# Reading the interface between a minibinder and asparaginase

The surface this binder covers, on an asparaginase from Actinomycetes, centers on a helix rich in small side chains and the loop that follows it, with two arginines nearby. The 68-residue minibinder meets it with its first helix, its third helix and a loop.

Target sequence: MTNPVLAEVVRSGFVESVHRGALVITGPEGDARLALGDVTSPVFPRSSNKPLQAVGMLRSGLDFTGEDLALACASHSGEPMHVKRVLELLQAAGLQEDDLACPPDFPLHVPSMRDAAEPRRVMMNCSGKHTAMLTTCVRAGWPTSGYESPDHPLQQAIAAAVSVLTGEPIAHTGVDGCGAPLFAFSLTALARAFGRVAAAPDGPAQAVASAMRAHPWLVAGTGREDTDLMSAVDGLVSKGGAEGVHAFALPDGFAMAVKIDDGNKRACAPLAVEALRYLGVDVSRLDGLAHGSVLGGGRPVGEVRVPELR

Starting binder: SEEEEEAETMDLLLAAQKSLDAGDIAAFEVKAKEFYDYVEKYAPELDLPGFKKHLGDRLEAVKEKQAQ

Folding the sequences together gives this model.
Amino acid sequence: MTNPVLAEVVRSGFVESVHRGALVITGPEGDARLALGDVTSPVFPRSSNKPLQAVGMLRSGLDFTGEDLALACASHSGEPMHVKRVLELLQAAGLQEDDLACPPDFPLHVPSMRDAAEPRRVMMNCSGKHTAMLTTCVRAGWPTSGYESPDHPLQQAIAAAVSVLTGEPIAHTGVDGCGAPLFAFSLTALARAFGRVAAAPDGPAQAVASAMRAHPWLVAGTGREDTDLMSAVDGLVSKGGAEGVHAFALPDGFAMAVKIDDGNKRACAPLAVEALRYLGVDVSRLDGLAHGSVLGGGRPVGEVRVPELR
Amino acid sequence: SEEEEEAETMDLLLAAQKSLDAGDIAAFEVKAKEFYDYVEKYAPELDLPGFKKHLGDRLEAVKEKQAQ
Repeated sequence: MTNPVLAEVVRSGFVESVHRGALVITGPEGDARLALGDVTSPVFPRSSNKPLQAVGMLRSGLDFTGEDLALACASHSGEPMHVKRVLELLQAAGLQEDDLACPPDFPLHVPSMRDAAEPRRVMMNCSGKHTAMLTTCVRAGWPTSGYESPDHPLQQAIAAAVSVLTGEPIAHTGVDGCGAPLFAFSLTALARAFGRVAAAPDGPAQAVASAMRAHPWLVAGTGREDTDLMSAVDGLVSKGGAEGVHAFALPDGFAMAVKIDDGNKRACAPLAVEALRYLGVDVSRLDGLAHGSVLGGGRPVGEVRVPELR
Repeated sequence: SEEEEEAETMDLLLAAQKSLDAGDIAAFEVKAKEFYDYVEKYAPELDLPGFKKHLGDRLEAVKEKQAQ
């Protein structure tokens, strides 16, 4: 079964490229209200499941709140305040940068990347999550060595939280780009889990949703899609991932998840804006995301065009 | 509460999985039944047949390892 075309890249009135994929919108009970393509086969959510991992960490004794909890859910751009706070949280837990299992990397934010003398573990976009993982180990009395192993009690607790929030068993366990375990489940389950987090009235899921809503810059950074989406849409919880994965949910529990077959992320934000429009959200402030950016000579000459969802 | 039910569901699943990690088949069978019964009553939205297959496959892997 071939997934449908979800986006066309139009340049000068000419369809230059297409992006096929799957997209699901779920209602407050986690039921599919709209399904395009294969939304039931397992996918790797990549970094989009960081909010679900954070629920597992909070249940295991992580004491992050507010800004620090948002950073635990982040694919941050490594701007100076991202890096500074990661270092402070490590120090507060009695840990050092070399305790992080995530690899050295440069900031995603270009000006910050230019200012970096070398790649560092704390600059890697997952360093907030890995700091939260290490802190959870300290609070729970677990060894910090090997915290990224799927056999470690931390990862077992996270896997249980992911399984219950998604409502599905883990179909496959892999290794994410940051070195942490990566769990596969259906795209529908990803949307369902986001809906549960965004609509949670109390407990760890509510704390995660509140932190992300309050601190969209910490979740990603300047000019990033998740930062812009959450800043523009009251109550939205939004998290993208590598390989063309993106999910969001509204406070009433409606949610969306998308996976682009080819892994290119440029269709994700246009599709997220169209899904918000489908759900009745005023998207007039999201024009900068709705059409993507197709430039010629520094000027707009096209768009990333998505179908009207119906 | 729904939060209390989610928390208990996570605890029961984890307890069953820990029994498998320890290779304790008898404890696993008790803990898995507790998880399945709780899901039927308080968490019917979970894919219980899928969880039964998943944990059953892991149990068989433990049995095969112990038979070596």

All structures and binding outcomes described here are computed, and none is measured. Each step edits the current lead, which at first is the starting binder.

## Glu45 to Gln and Phe51 to Trp

The binder's loop residue Glu45 forms a salt bridge with target Arg196, while Phe51, on helix 3, lies against target Ser163, Gly167, Glu168 and Pro169. What happens when they become Gln and Trp?

The modelled interface deteriorates sharply, and both edits are dropped. Gln45 touches Arg196 without pairing charges, and Trp51 hydrogen-bonds to the Gly167 backbone. The larger ring may fit poorly, but this step cannot separate the edits.

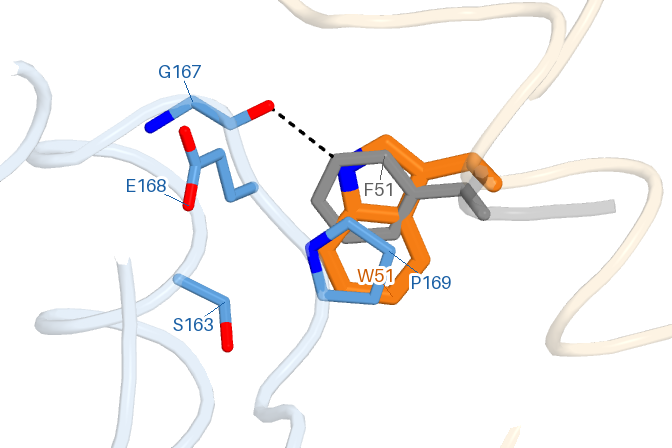
Phe51 to Trp, with the old side chain gray, the new one orange, and target Ser163, Gly167, Glu168 and Pro169 blue. Each close-up shows one of several predicted models, with close polar atoms joined by dashes; the description keeps to bonds found in a majority of the models.

## Met10 to Phe and Leu13 to Val

On binder helix 1, Met10 touches target Arg59, Ala161, Val164 and Leu165, and Leu13 touches Ala160. How do Phe and Val compare?

The pair is predicted to bind better and is carried forward. Phe10 covers target Arg59, Ala157, Ala160 and Ala161, while Val13 stays on Ala160. Binder Glu6 gains a salt bridge with Arg59 and contact with Val164. The small alanines plausibly leave room for a broad, flat ring.

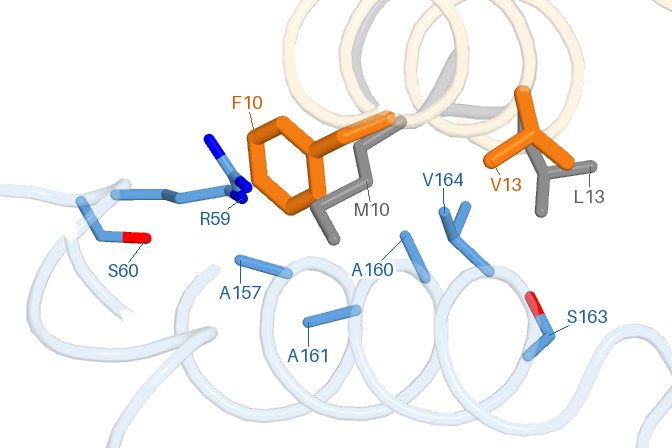
Met10 to Phe and Leu13 to Val, near target Arg59, Ala157, Ala160 and Ala161.

## Leu46 to Tyr and Phe51 to Ile

Binder Leu46, in the loop, rests on target Gly167, part of the patch under Phe51. What follows from Tyr at 46 and Ile at 51?

This variant scores far below the current lead and is set aside. It cannot be placed reliably on the target, so no new contacts are available to explain the result.

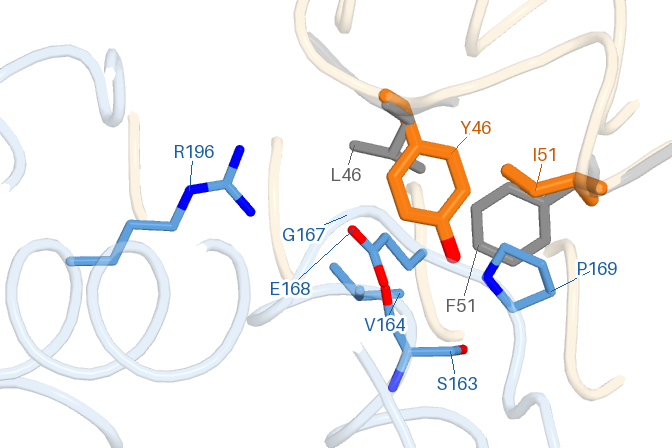
Leu46 to Tyr and Phe51 to Ile, overlaid on the earlier design's pose beside target Ser163, Gly167, Pro169 and Arg196.

## Asp21 to Val

Asp21, on binder helix 1, hydrogen-bonds to target Gln156. How does a nonpolar Val fare here?

The modelled interface improves, and Val21 joins the current lead. It sits against target Asp151 and Gln156, while binder Gln17 gains a hydrogen bond to the Gln156 backbone. Removing a negative charge near Asp151 may help, as may the added packing.

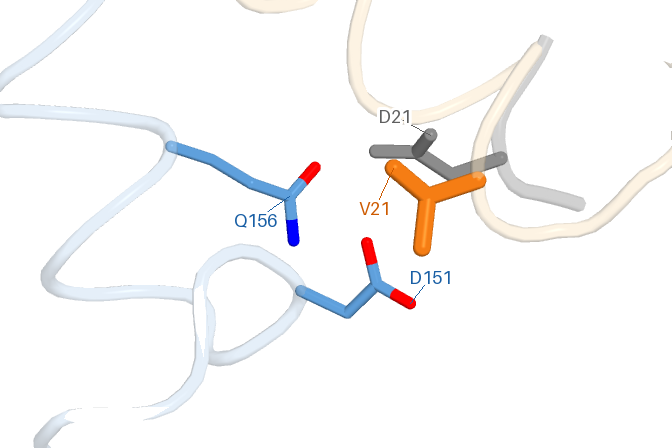
Asp21 to Val, beside target Asp151 and Gln156.

## Phe10 to Leu

Binder Phe10 spans target Arg59, Ala157, Ala160 and Ala161. What is the effect of Leu, another hydrophobic residue?

The edit is predicted to be strongly deleterious, so Phe10 stays. Leu keeps three of those partners but misses Ala157, and binder Glu6 loses touch with target Val164. The ring's reach and flat shape seem to matter beyond hydrophobicity alone.

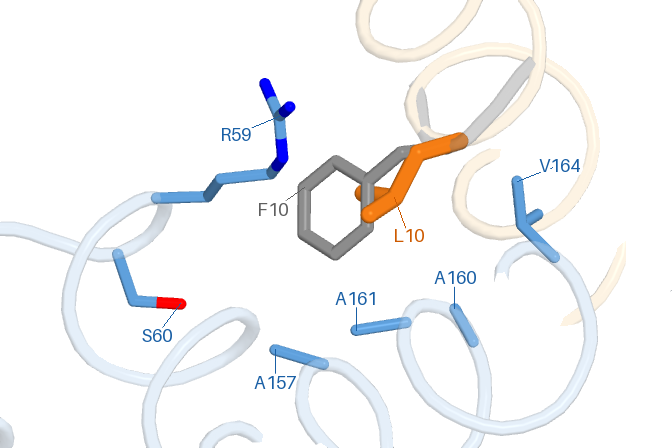
Phe10 to Leu, with target Arg59, Ala157, Ala160 and Ala161.

## Val13 to Leu and Lys18 to Leu

Along binder helix 1, Val13 contacts target Ala160, and Lys18 only grazes Gln156. What does Leu at both positions do?

The variant scores above the current lead and replaces it. Leu13 remains on Ala160, Leu18 settles against target Pro153 and Gln156, and binder Arg58 gains a hydrogen bond to Gln156. These gains apparently outweigh some lost packing by binder Glu6 and Leu14, and the approach of binder Glu3 to the similarly charged target Asp202.

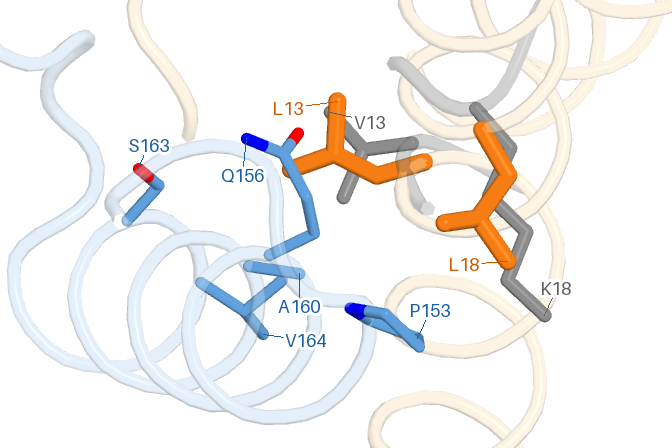
Val13 to Leu and Lys18 to Leu, near target Pro153, Gln156 and Ala160.

## Gln17 to Arg and His54 to Lys

Binder Gln17 hydrogen-bonds to the side chain and backbone of target Gln156 and touches Ala160. His54, on binder helix 3, contacts target Pro169 and Ile170, hydrogen-bonding to the latter's backbone. How do Arg and Lys perform?

The pair is predicted to be neutral and is not kept. Arg17 retains Ala160 and the side-chain bond, while Lys54 keeps Pro169 and bonds to the backbone of target Ala171. Binder Arg58 loses its bond to Gln156, and binder Asp47 gains contact with Pro169. These exchanges may roughly cancel.

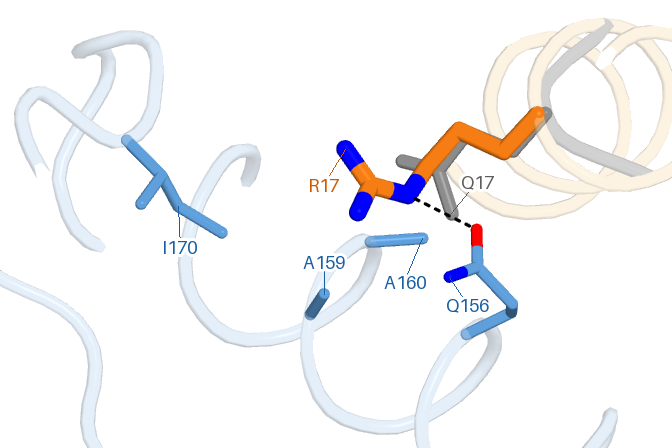
Gln17 to Arg, with target Gln156, Ala159, Ala160 and Ile170.

## Leu13 to Val

Binder Leu13 leans on target Ala160. What does Val do as the only edit?

Predicted binding is about the same, and Leu13 remains. Val reaches Ala160 too, and binder Glu6 regains target Val164. Since position 13 accepts either residue, the earlier paired gains probably come from Phe10 and Leu18.

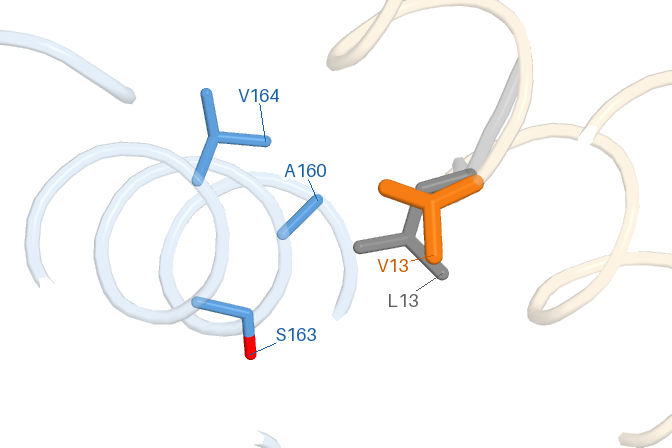
Leu13 to Val, beside target Ala160, Ser163 and Val164.

## Phe51 to Ile

Binder Phe51 covers target Ser163, Gly167, Glu168 and Pro169. How does Ile fare with Leu46 left in place?

It scores about level with the current lead, which keeps Phe51. Ile touches only Pro169, which binder Asp47 now also contacts, perhaps compensating. This points to Tyr46, alone or combined with Ile51, as the earlier problem, although helix 1 has changed since then.

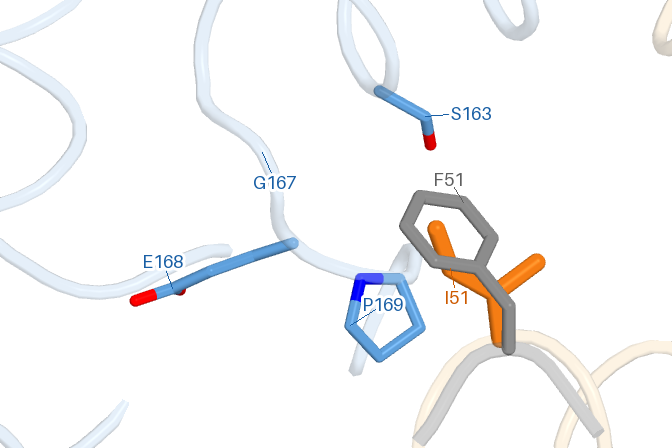
Phe51 to Ile, with target Ser163, Gly167, Glu168 and Pro169.

## Glu6 to Phe

Glu6, on binder helix 1, pairs its charge with target Arg59. What comes of an aromatic ring here?

The modelled interface neither improves nor deteriorates appreciably, so Glu6 stays. Phe6 contacts target Val55, Arg59, Ala161, Val164 and Leu165, and binder Asp11 forms a salt bridge with Arg59. Binder Glu45, however, loses its bridge to target Arg196. The extra packing may merely offset the altered charge pairs.

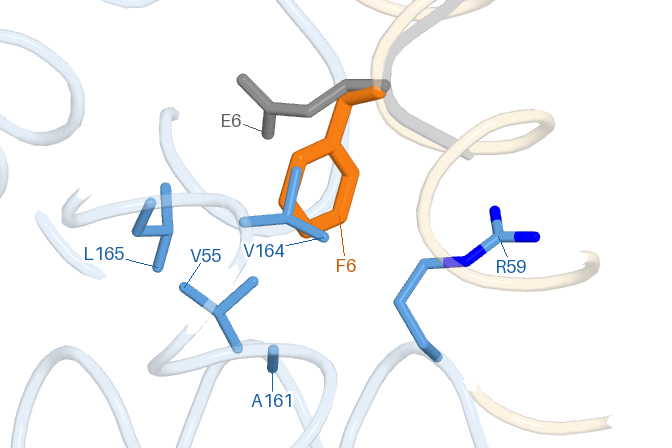
Glu6 to Phe, among target Val55, Arg59, Ala161, Val164 and Leu165.

## His54 to Phe

Binder His54 lies on target Pro169 and Ile170 and hydrogen-bonds to the Ile170 backbone. What happens with the nonpolar ring of Phe?

The edit is predicted to be neutral and is left out. Phe54 keeps only Pro169, and binder Arg58 loses its bond to target Gln156. Both hydrogen bonds may be worth little, perhaps because water competes for them.

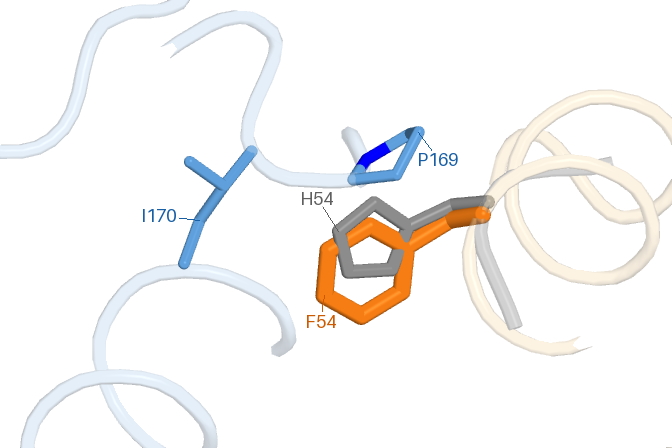
His54 to Phe, beside target Pro169 and Ile170.

## Glu3 to Tyr and Gly50 to Tyr

Early in binder helix 1, Glu3 forms a salt bridge with target Arg59, touches Gly203 and lies near Asp202. Gly50, on binder helix 3, just brushes target Pro169. What do two tyrosines bring?

The variant is predicted to bind worse and is discarded. Tyr3 meets target Gly203 and Pro204, and Tyr50 rests on Pro169. The lost salt bridge or the added bulk at 50 could be responsible.

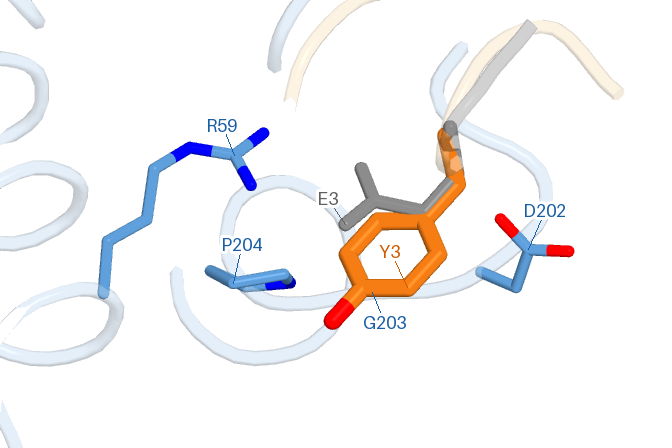
Glu3 to Tyr, with target Arg59, Asp202, Gly203 and Pro204.

## Glu3 to Leu and Phe51 to Arg

Binder Glu3 pairs with target Arg59, and Phe51 covers target Ser163 and the nearby loop. How do Leu and Arg compare?

Together they score below the current lead, and neither is kept. Leu3 hardly reaches the target, while Arg51 hydrogen-bonds to Ser163 and touches Pro169. The binder loop loses both Glu45's salt bridge and Asp47's backbone hydrogen bond to target Gly167. Arg51 may unsettle that loop, though removing Glu3's charge could also contribute.

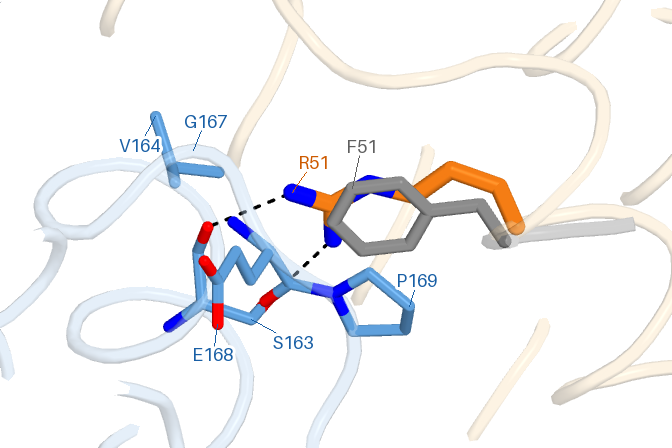
Phe51 to Arg, near target Ser163, Gly167, Glu168 and Pro169.

## Glu45 to Asp and His54 to Gln

Binder Glu45 pairs with target Arg196, and His54 engages target Pro169 and Ile170. What results from a shorter acid and an amide?

The modelled interface holds about steady, and the current lead stands. Asp45 preserves the salt bridge, Gln54 touches only Pro169, and binder Asp47 also picks up Pro169. Contact with Ile170 again looks dispensable.

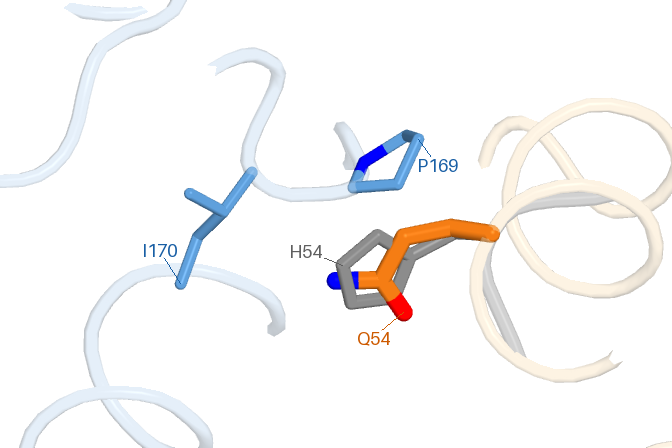
His54 to Gln, beside target Pro169 and Ile170.

## Glu45 to Ser

Binder Glu45 offers target Arg196 an opposite charge. What does a small, uncharged Ser do?

This edit is predicted to be neutral, so Glu45 is retained. Ser45 hydrogen-bonds to Arg196, binder Glu6 gains contact with target Val164, and binder Glu3 no longer sits close to target Asp202. The salt bridge appears replaceable, which makes Trp51 the likelier culprit in the first step, though it is never tested alone.

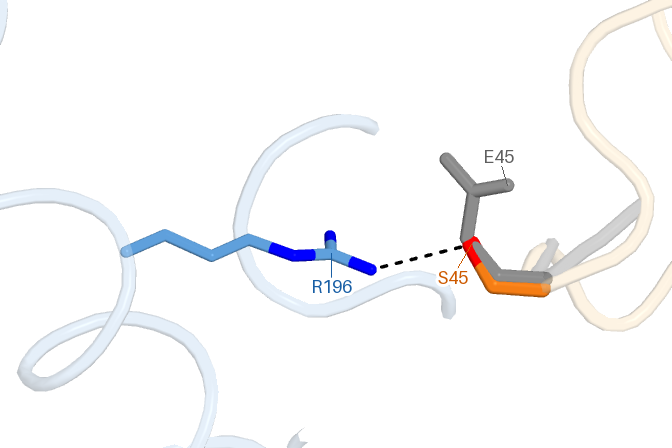
Glu45 to Ser, beside target Arg196.

## What this target wants from a binder

The best design overall is the one produced by Val13 to Leu and Lys18 to Leu. It differs from the start by Met10 to Phe, Lys18 to Leu and Asp21 to Val, and is predicted to bind far better, with a confidently modelled interface.

Its sequence: SEEEEEAETFDLLLAAQLSLVAGDIAAFEVKAKEFYDYVEKYAPELDLPGFKKHLGDRLEAVKEKQAQ

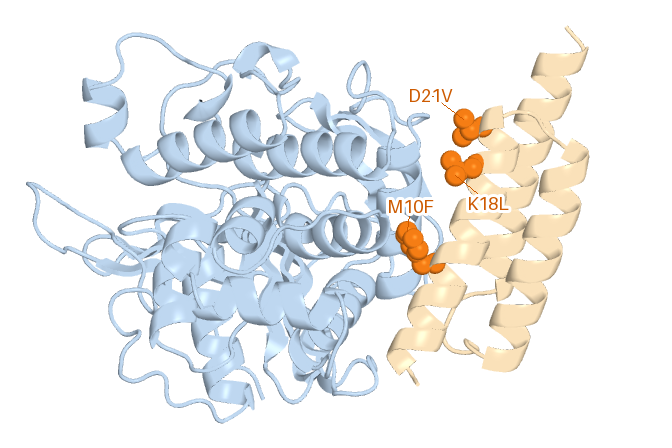
The whole final complex, with the target pale blue, the binder pale orange and side chains that differ from the start as orange spheres.

The predictions favor nonpolar packing along binder helix 1: Phe at 10 over the target's alanines and Arg59, Leu at 18 against target Pro153 and Gln156, and Val at 21 beside target Asp151. Other binder positions are more tolerant. Position 6 accepts Glu or Phe, 13 Leu or Val, 45 an acid or Ser, 51 Phe or Ile, and 54 several side chains that reach target Pro169.

The clearest edit to avoid is Phe10 to Leu. On the less certain evidence of paired edits, the predictions also favor keeping binder Glu3, Leu46 and Gly50, and avoiding Trp or Arg at 51.